Reshaping a minibinder against a LysR-type helix-turn-helix domain

The target was an HTH LysR-type domain-containing protein from Erysipelothrix, possibly just one domain of it: MDLKKLNYFVALVEEGNFTRAARSLSVTQPALSWNVKYLEDVLSTQLVKRSTNGIEITKAGEMLYNGAKELLQEADELKKSVSKVGLQK

The starting design was a helical minibinder of 88 residues: SEEEEEEAEFAELVREYVELFSAAVEVLRERGVEVSEEEIAARISRAVEEANGDTYLADENLMNLFIELIADNREIADAVFELKRRRQ

Modelled complex:
């Protein structure tokens, strides 16, 4: 389970739609759907429920979404901090 | 229109899966797995027809077929997605 897969999941939850999320990420919808299946398999739990009206997330999906958002924010802050030191002479 | 946009999204999804299944057949054959392209095409058609224009249902049906075809093997799936990307 890596940051890229978590980012795809976060984008899916925020868009509420596989087509829009895939477009936003510049990936195909099958690739995004496979990413979700992978996360569900690794975590041994259902994260999303598909319905005629869109995406519903499970309690586990909600936990993953909130945790993943925080992890991604911390990773981005680390990247910025390291890059800022590199600009200093 | 909204209806025209939905039809375009459905058609694009089907095209993406057809390309994915084409890559899957190639990867499986390289690994010595016997596959029937005619049977796969027929199953794709049925999955698409059963979805009746519903993009969500089509994605679910086709992803389940893909998972069945590759025996839920992540290494094979990774190879298939990589091959499809290179063909684009």
């Amino acid at each position: 389970m890596d940051l890229k897969k978590l980012n795809y999941f976060v984008a899916l939850v925020e868009e509420g739609n596989f087509t829009r999320a895939a477009r936003s990420l510049s990936v195909t919808q099958p690739a995004l759907s496979w990413n979700v299946k992978y996360l569900e398999d690794v975590l041994s739990t259902q994260l999303v429920k598909r319905s005629t009206n869109g995406i519903e997330i499970t309690k586990a999906g909600e936990m993953l979404y909130n945790g993943a958002k925080e992890l991604l924010q911390e990773a981005d802050e680390l990247k910025k901090s390291v890059s800022k030191v590199g600009l200093q002479k | 229109s909204e209806e025209e946009e939905e039809e375009a999204e459905f058609a694009e999804l089907v095209r993406e899966y057809v390309e994915l299944f084409s890559a899957a057949v190639e990867v499986l054959r390289e690994r010595g797995v016997e596959v029937s392209e005619e049977e796969i095409a027929a199953r794709i058609s049925r999955a698409v027809e059963e979805a009746n224009g519903d993009t969500y249902l089509a994605d679910e049906n086709l992803m389940n077929l893909f998972i069945e075809l590759i025996a839920d093997n992540r290494e094979i799936a990774d190879a298939v997605f990589e091959l499809k990307r290179r063909r684009q």

The site lay mainly along the target helix bearing Q29, P30, A31, S33, W34, K37, Y38 and D41, with T28 just before it. Nearby were the target's F18, T19 and R23 on another helix, and R50 and I55 on strands. The binder met this surface with its first, third and fourth helices. Every structure and every effect on binding described here was computed, and none was measured.

In round one, K84→I in the binder's fourth helix ranked higher than the start and became the running best. Lysine and isoleucine both only grazed the target's T28. Elsewhere, the binder's E16 gained a hydrogen bond to the backbone of the target's Q29, while the binder's D59 stopped resting against that glutamine. Shedding a positive charge may have helped, but the local contacts offered no clear explanation.

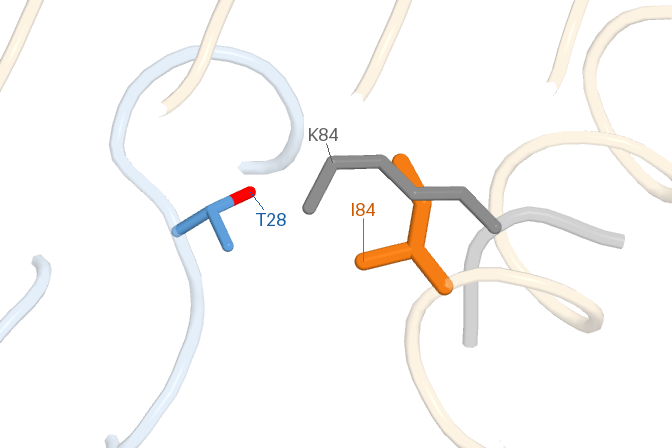
K84→I beside the target's T28, with the old side chain in gray, the new one in orange and target residues in blue. Here and below, any dashes link polar atoms that lie close in one sampled model; only those that persist from model to model count as bonds in the text.

Round two paired E12→D in the first helix with Y56→L in the third, and ranked level with the running best, so neither was kept. Position 12 made no lasting contact with either acid. The binder's Y56 had leaned on the target's F18 and R50; leucine held both, added G54 and I55, and made a backbone hydrogen bond to R50. A longer list of contacts brought no predicted gain.

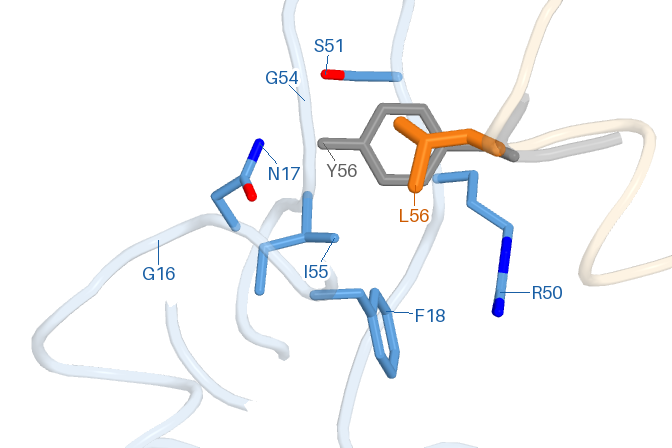
Y56→L near the target's F18, R50, G54 and I55.

Next came E12→K with Y56→S, a pair predicted to be tolerated but not carried forward. With its charge reversed, position 12 still had no steady partner. Serine at 56 lost the target's F18 and merely brushed R50, and the binder's F66 came away from the target's W34. Apparently the design could spare the large side chain at 56.

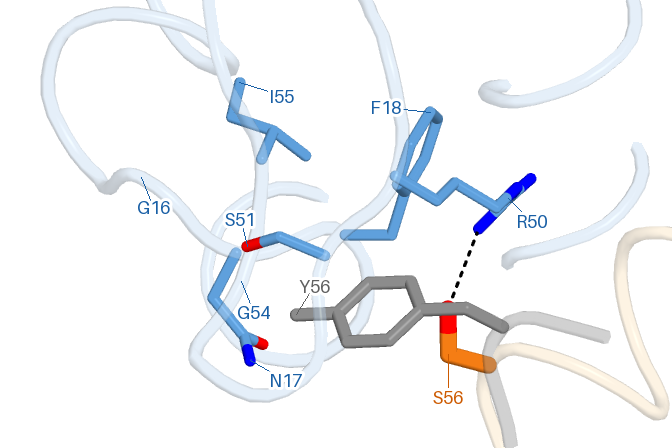
Y56→S near the target's F18, R50 and I55.

Round four combined E9→D, in the first helix, with Y56→L, and the ranking hardly moved. The shorter acid kept its contact with the target's T19 and formed a salt bridge with R23, one that glutamate had made in the starting model but not in the running best. Leucine again reached the target's F18, R50, G54 and I55. The design with K84→I alone remained the running best.

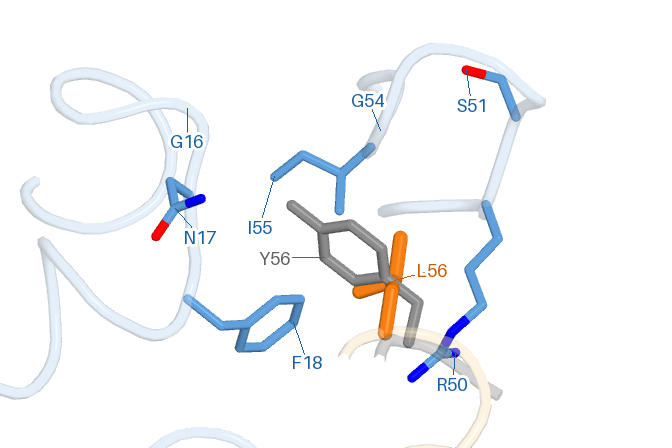
Y56→L among the target's F18, R50, G54 and I55.

In round five, Y17→F in the first helix and D59→G in the third ranked lower and were dropped. Phenylalanine lay against the target's P30 as tyrosine had, whereas glycine gave up the aspartate's hydrogen bond to the target's S33. That lost bond, along with glycine's tendency to loosen helices, was a plausible cause. The tyrosine hydroxyl disappeared at the same time, though, so the blame could not be assigned to either replacement.

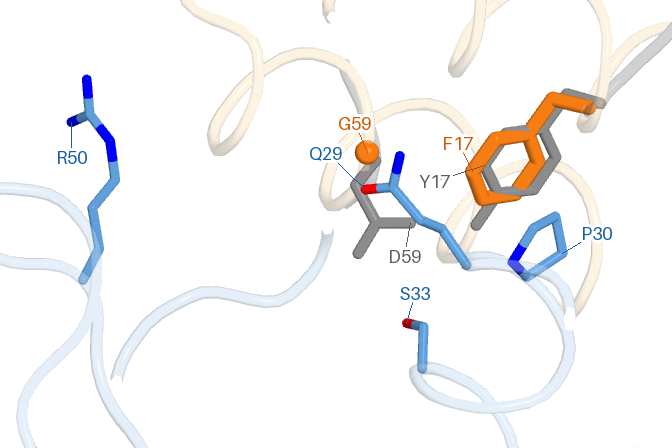
Y17→F and D59→G with the target's Q29, P30, S33 and R50.

Round six made the replacement V48→I in the binder's second helix, which left the ranking essentially unchanged and was not kept. Neither side chain had a steady contact with the target, so the extra methylene had little chance to affect the interface.

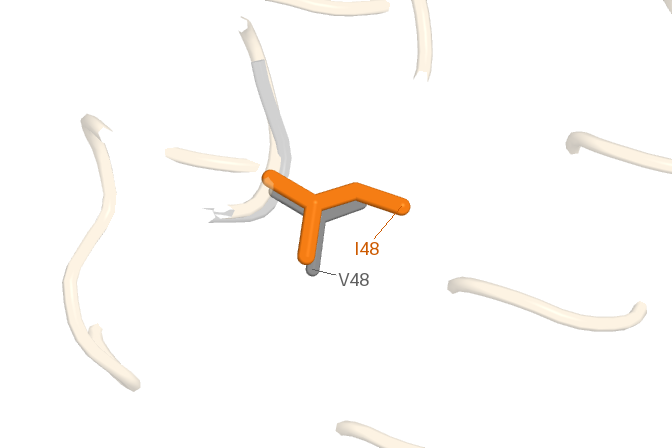
The binder's V48→I, with no target residue near enough to be drawn.

Round seven brought L13→E and L20→Q, both in the first helix, and they were predicted to be severely damaging. The binder's L13 had rested against the target's Q29, and its L20 had lightly touched P30. With both made polar, the binder could no longer be placed reliably on the target. The leucines may have supported the interface, the binder's own fold or both, and their roles were not separated. The pair was discarded.

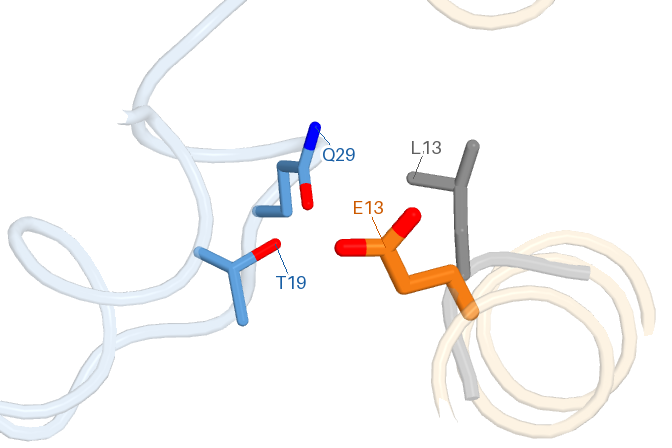
L13→E near the target's T19 and Q29, with the variant superimposed on the earlier design's pose.

In round eight, Y17→K on its own ranked far lower and was rejected. The binder's tyrosine had covered the target's P30, and with lysine there the model settled on no dependable binding arrangement. Aromatic rings sit well against proline rings, and a flexible, charged chain was probably a poor substitute for that flat face.

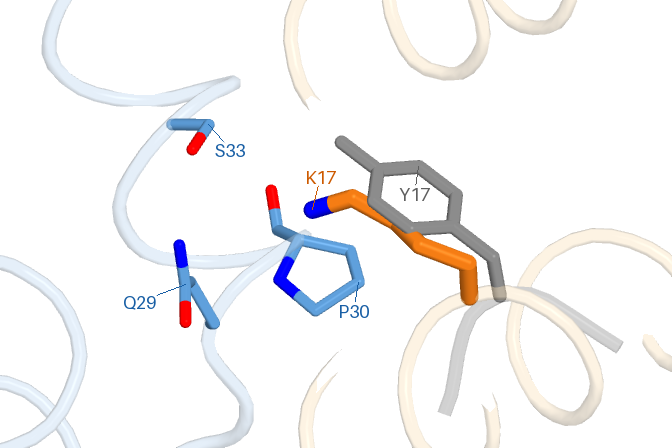
Y17→K near the target's Q29, P30 and S33, with the variant overlaid on the earlier design's pose.

Round nine joined M63→W in the third helix to A77→K in the fourth. The predicted damage was large, and neither was retained. The binder's M63 had fitted among the target's P30, S33, W34 and K37, while its A77 sat against W34. Afterward the binder's position was uncertain. Both replacements added bulk beside the same tryptophan, which suggested crowding, although either could have been responsible.

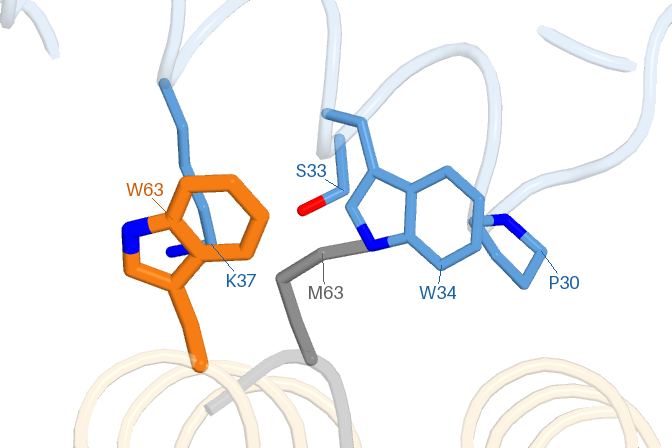
M63→W with the target's P30, S33, W34 and K37.

In round ten, E12→L with L13→I was predicted to be tolerated, and the running best stood. Position 12 again found no steady partner. Isoleucine at 13 preserved the contact with the target's Q29, consistent with a position that accepted another nonpolar side chain of the same size.

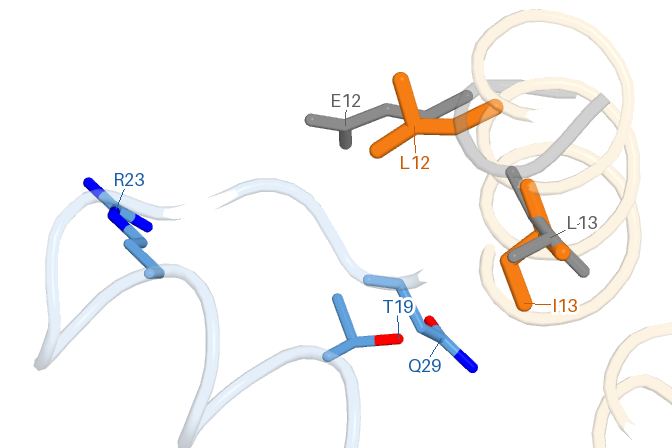
L13→I and E12→L near the target's T19, R23 and Q29.

Round eleven changed E16→Q in the first helix and R74→L in the fourth, ranked neither higher nor lower, and was set aside. Glutamine reproduced the glutamate's contacts with the target's T28 and P30, and its hydrogen bond to the Q29 backbone. At 74, leucine kept the target's Y38 and exchanged the arginine's salt bridge with D41 for contact with W34. Nonpolar packing may have offset the lost charge pair, or that pair may have contributed little.

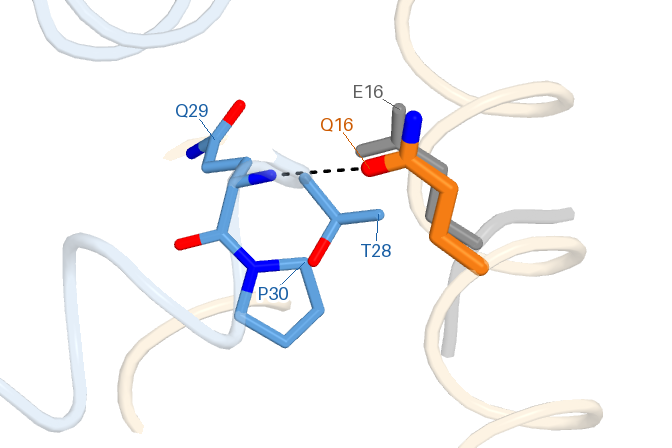
E16→Q beside the target's T28, Q29 and P30.

In round twelve, E9→D together with I84→D was predicted to be advantageous, and this design became the running best. The binder's D9 stayed against the target's T19 and made the salt bridge with R23, while D84, like isoleucine, only skimmed T28. The bridge was a tempting explanation, but it had also appeared in round four, alongside Y56→L, without any gain. Added negative charge might have suited a target rich in lysine and arginine, yet neither replacement was tested alone, so the credit belonged to the pair.

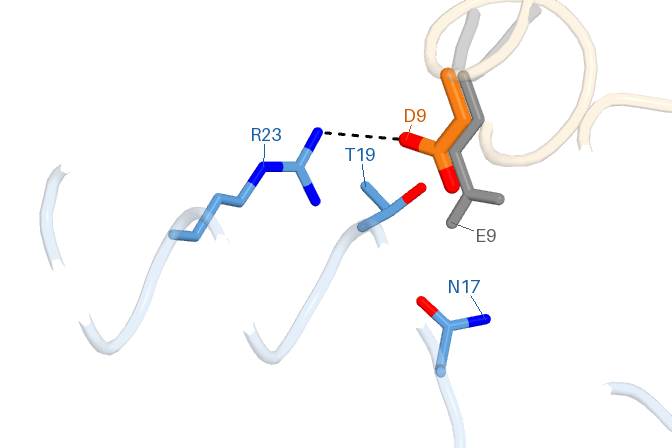
E9→D with the target's N17, T19 and R23.

Round thirteen introduced I67→R in the third helix and D78→E in the fourth, which ranked about even with the new running best and were not adopted. Isoleucine had touched the target's W34 and K37. Arginine kept W34, lost K37 and reached D41 for a salt bridge, while the binder's I70 came into contact with W34. At 78, a faint touch on W34 vanished. The gains and losses seemed to balance.

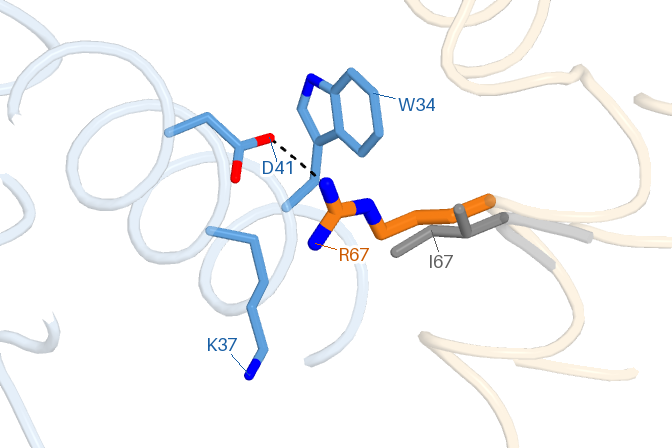
I67→R with the target's W34, K37 and D41.

In round fourteen, Y17→G alone was predicted to be heavily damaging and was discarded. Glycine removed the ring that had lain over the target's P30, and no trustworthy placement of the binder emerged. It might also have weakened the helix, but lysine, which suits helices, had fared similarly. The missing ring was the simplest common explanation, and it fitted phenylalanine's having preserved the contact.

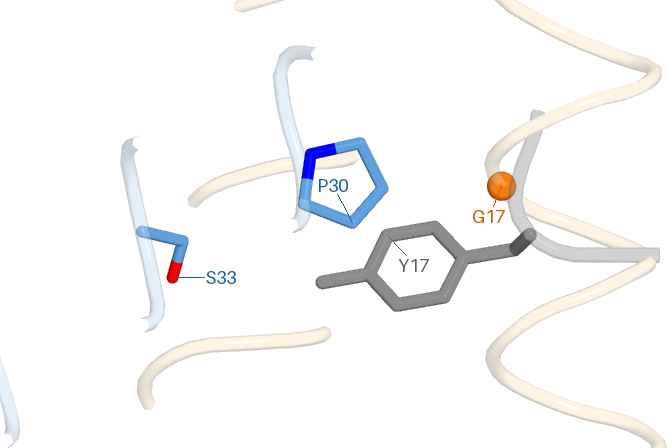
Y17→G near the target's P30 and S33.

Round fifteen tested M63→Q, which was predicted to be tolerated and left the running best in place. Methionine had contacted the target's P30, S33 and W34, and glutamine retained only S33. Those nonpolar contacts thus looked dispensable. A side chain of similar length was acceptable here even when polar, in keeping with the idea of crowding in round nine, though no proof of it.

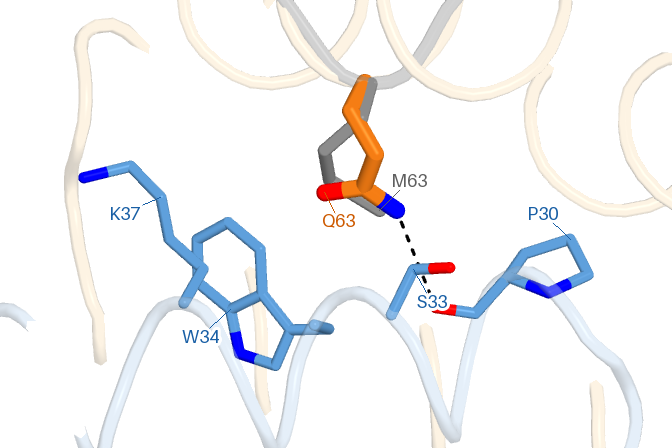
M63→Q with the target's P30, S33, W34 and K37.

In round sixteen, E16→Q by itself made no real difference to the ranking and was not kept. The contacts with the target's T28 and P30 survived, as did the hydrogen bond to the Q29 backbone. An amide can accept a hydrogen bond much as a carboxylate does, so shape and polarity appeared to be enough without the charge.

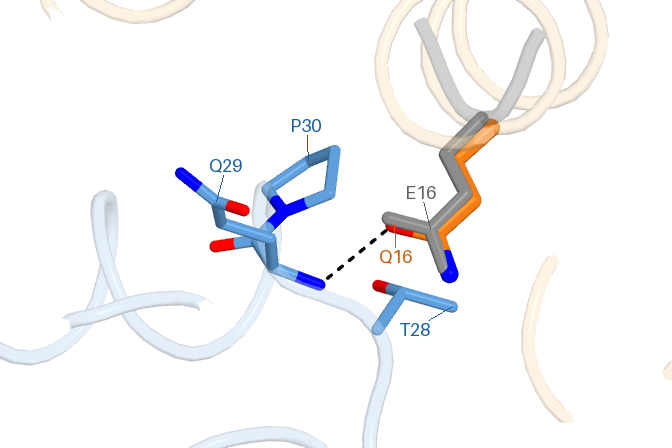
E16→Q next to the target's T28, Q29 and P30.

Round seventeen isolated I67→R, and it too was predicted to be tolerated, without displacing the running best. Arginine again stayed on the target's W34 and traded K37 for a salt bridge with D41, and the binder's I70 again met W34. Meanwhile the binder's D9 lost its bridge to the target's R23. Exposed charge pairs compete with water, which may be why their coming and going mattered so little.

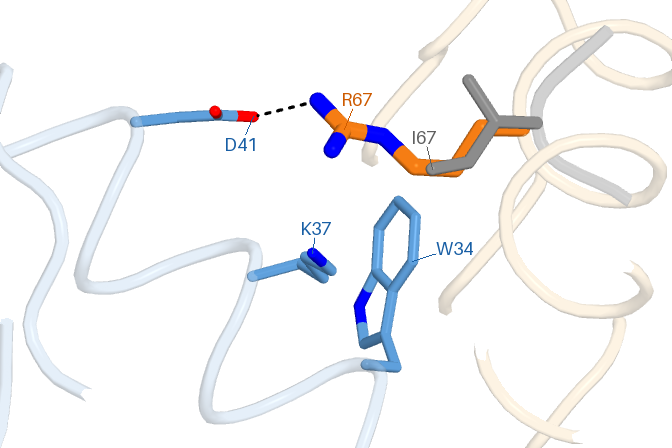
I67→R beside the target's W34, K37 and D41.

Round eighteen combined V25→I in the binder's first helix with E34→S in one of its loops; the design ranked about the same and was not carried forward. Neither position held a contact with the target before or after, so a neutral result was unsurprising.

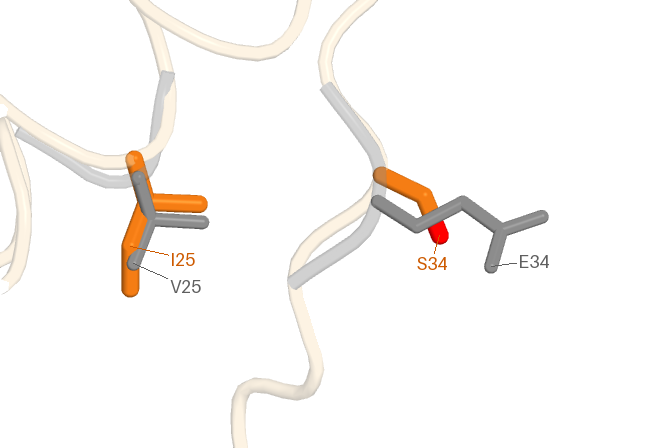
The binder's V25→I and E34→S, with no target residue close enough to appear.

The best design overall was the one from round twelve: SEEEEEEADFAELVREYVELFSAAVEVLRERGVEVSEEEIAARISRAVEEANGDTYLADENLMNLFIELIADNREIADAVFELDRRRQ

It differed from the start only by E9→D and K84→D, the latter reached by way of isoleucine. It ranked far higher than the starting design, and its interface was predicted with confidence. That model also showed salt bridges from the binder's E12 to the target's R23 and from its D54 to the target's R50, and a contact between its Q88 and the target's T28.

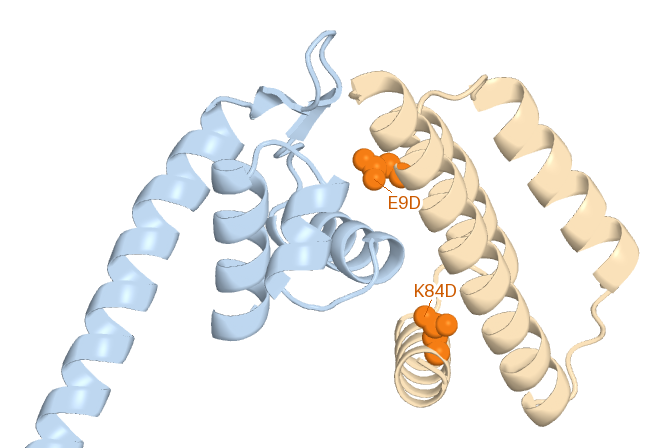
The whole final complex, with the target in pale blue, the binder in pale orange and the side chains that differ from the start as orange spheres.

So what did this target want from a binder? Above all, the predictions favored an aromatic ring at binder position 17, over the target's P30, with tyrosine the best-supported choice. On evidence from paired replacements, they also favored nonpolar side chains at 13 and 20 and an aspartate at 59 to hydrogen-bond with the target's S33. Around the target's W34, the best design kept M63, F66, I67, A77 and F81, although F66 and F81 were never varied. At the edges, the favored combination was aspartate at both 9 and 84.

The predictions left more freedom elsewhere: glutamate or glutamine at 16, methionine or glutamine at 63, isoleucine or arginine at 67, and a range of side chains at 12, 56 and 74. They argued against lysine or glycine at 17, making both 13 and 20 polar, combining phenylalanine at 17 with glycine at 59, and putting tryptophan at 63 together with lysine at 77. An extra contact or salt bridge was not, in itself, a dependable sign of better predicted binding.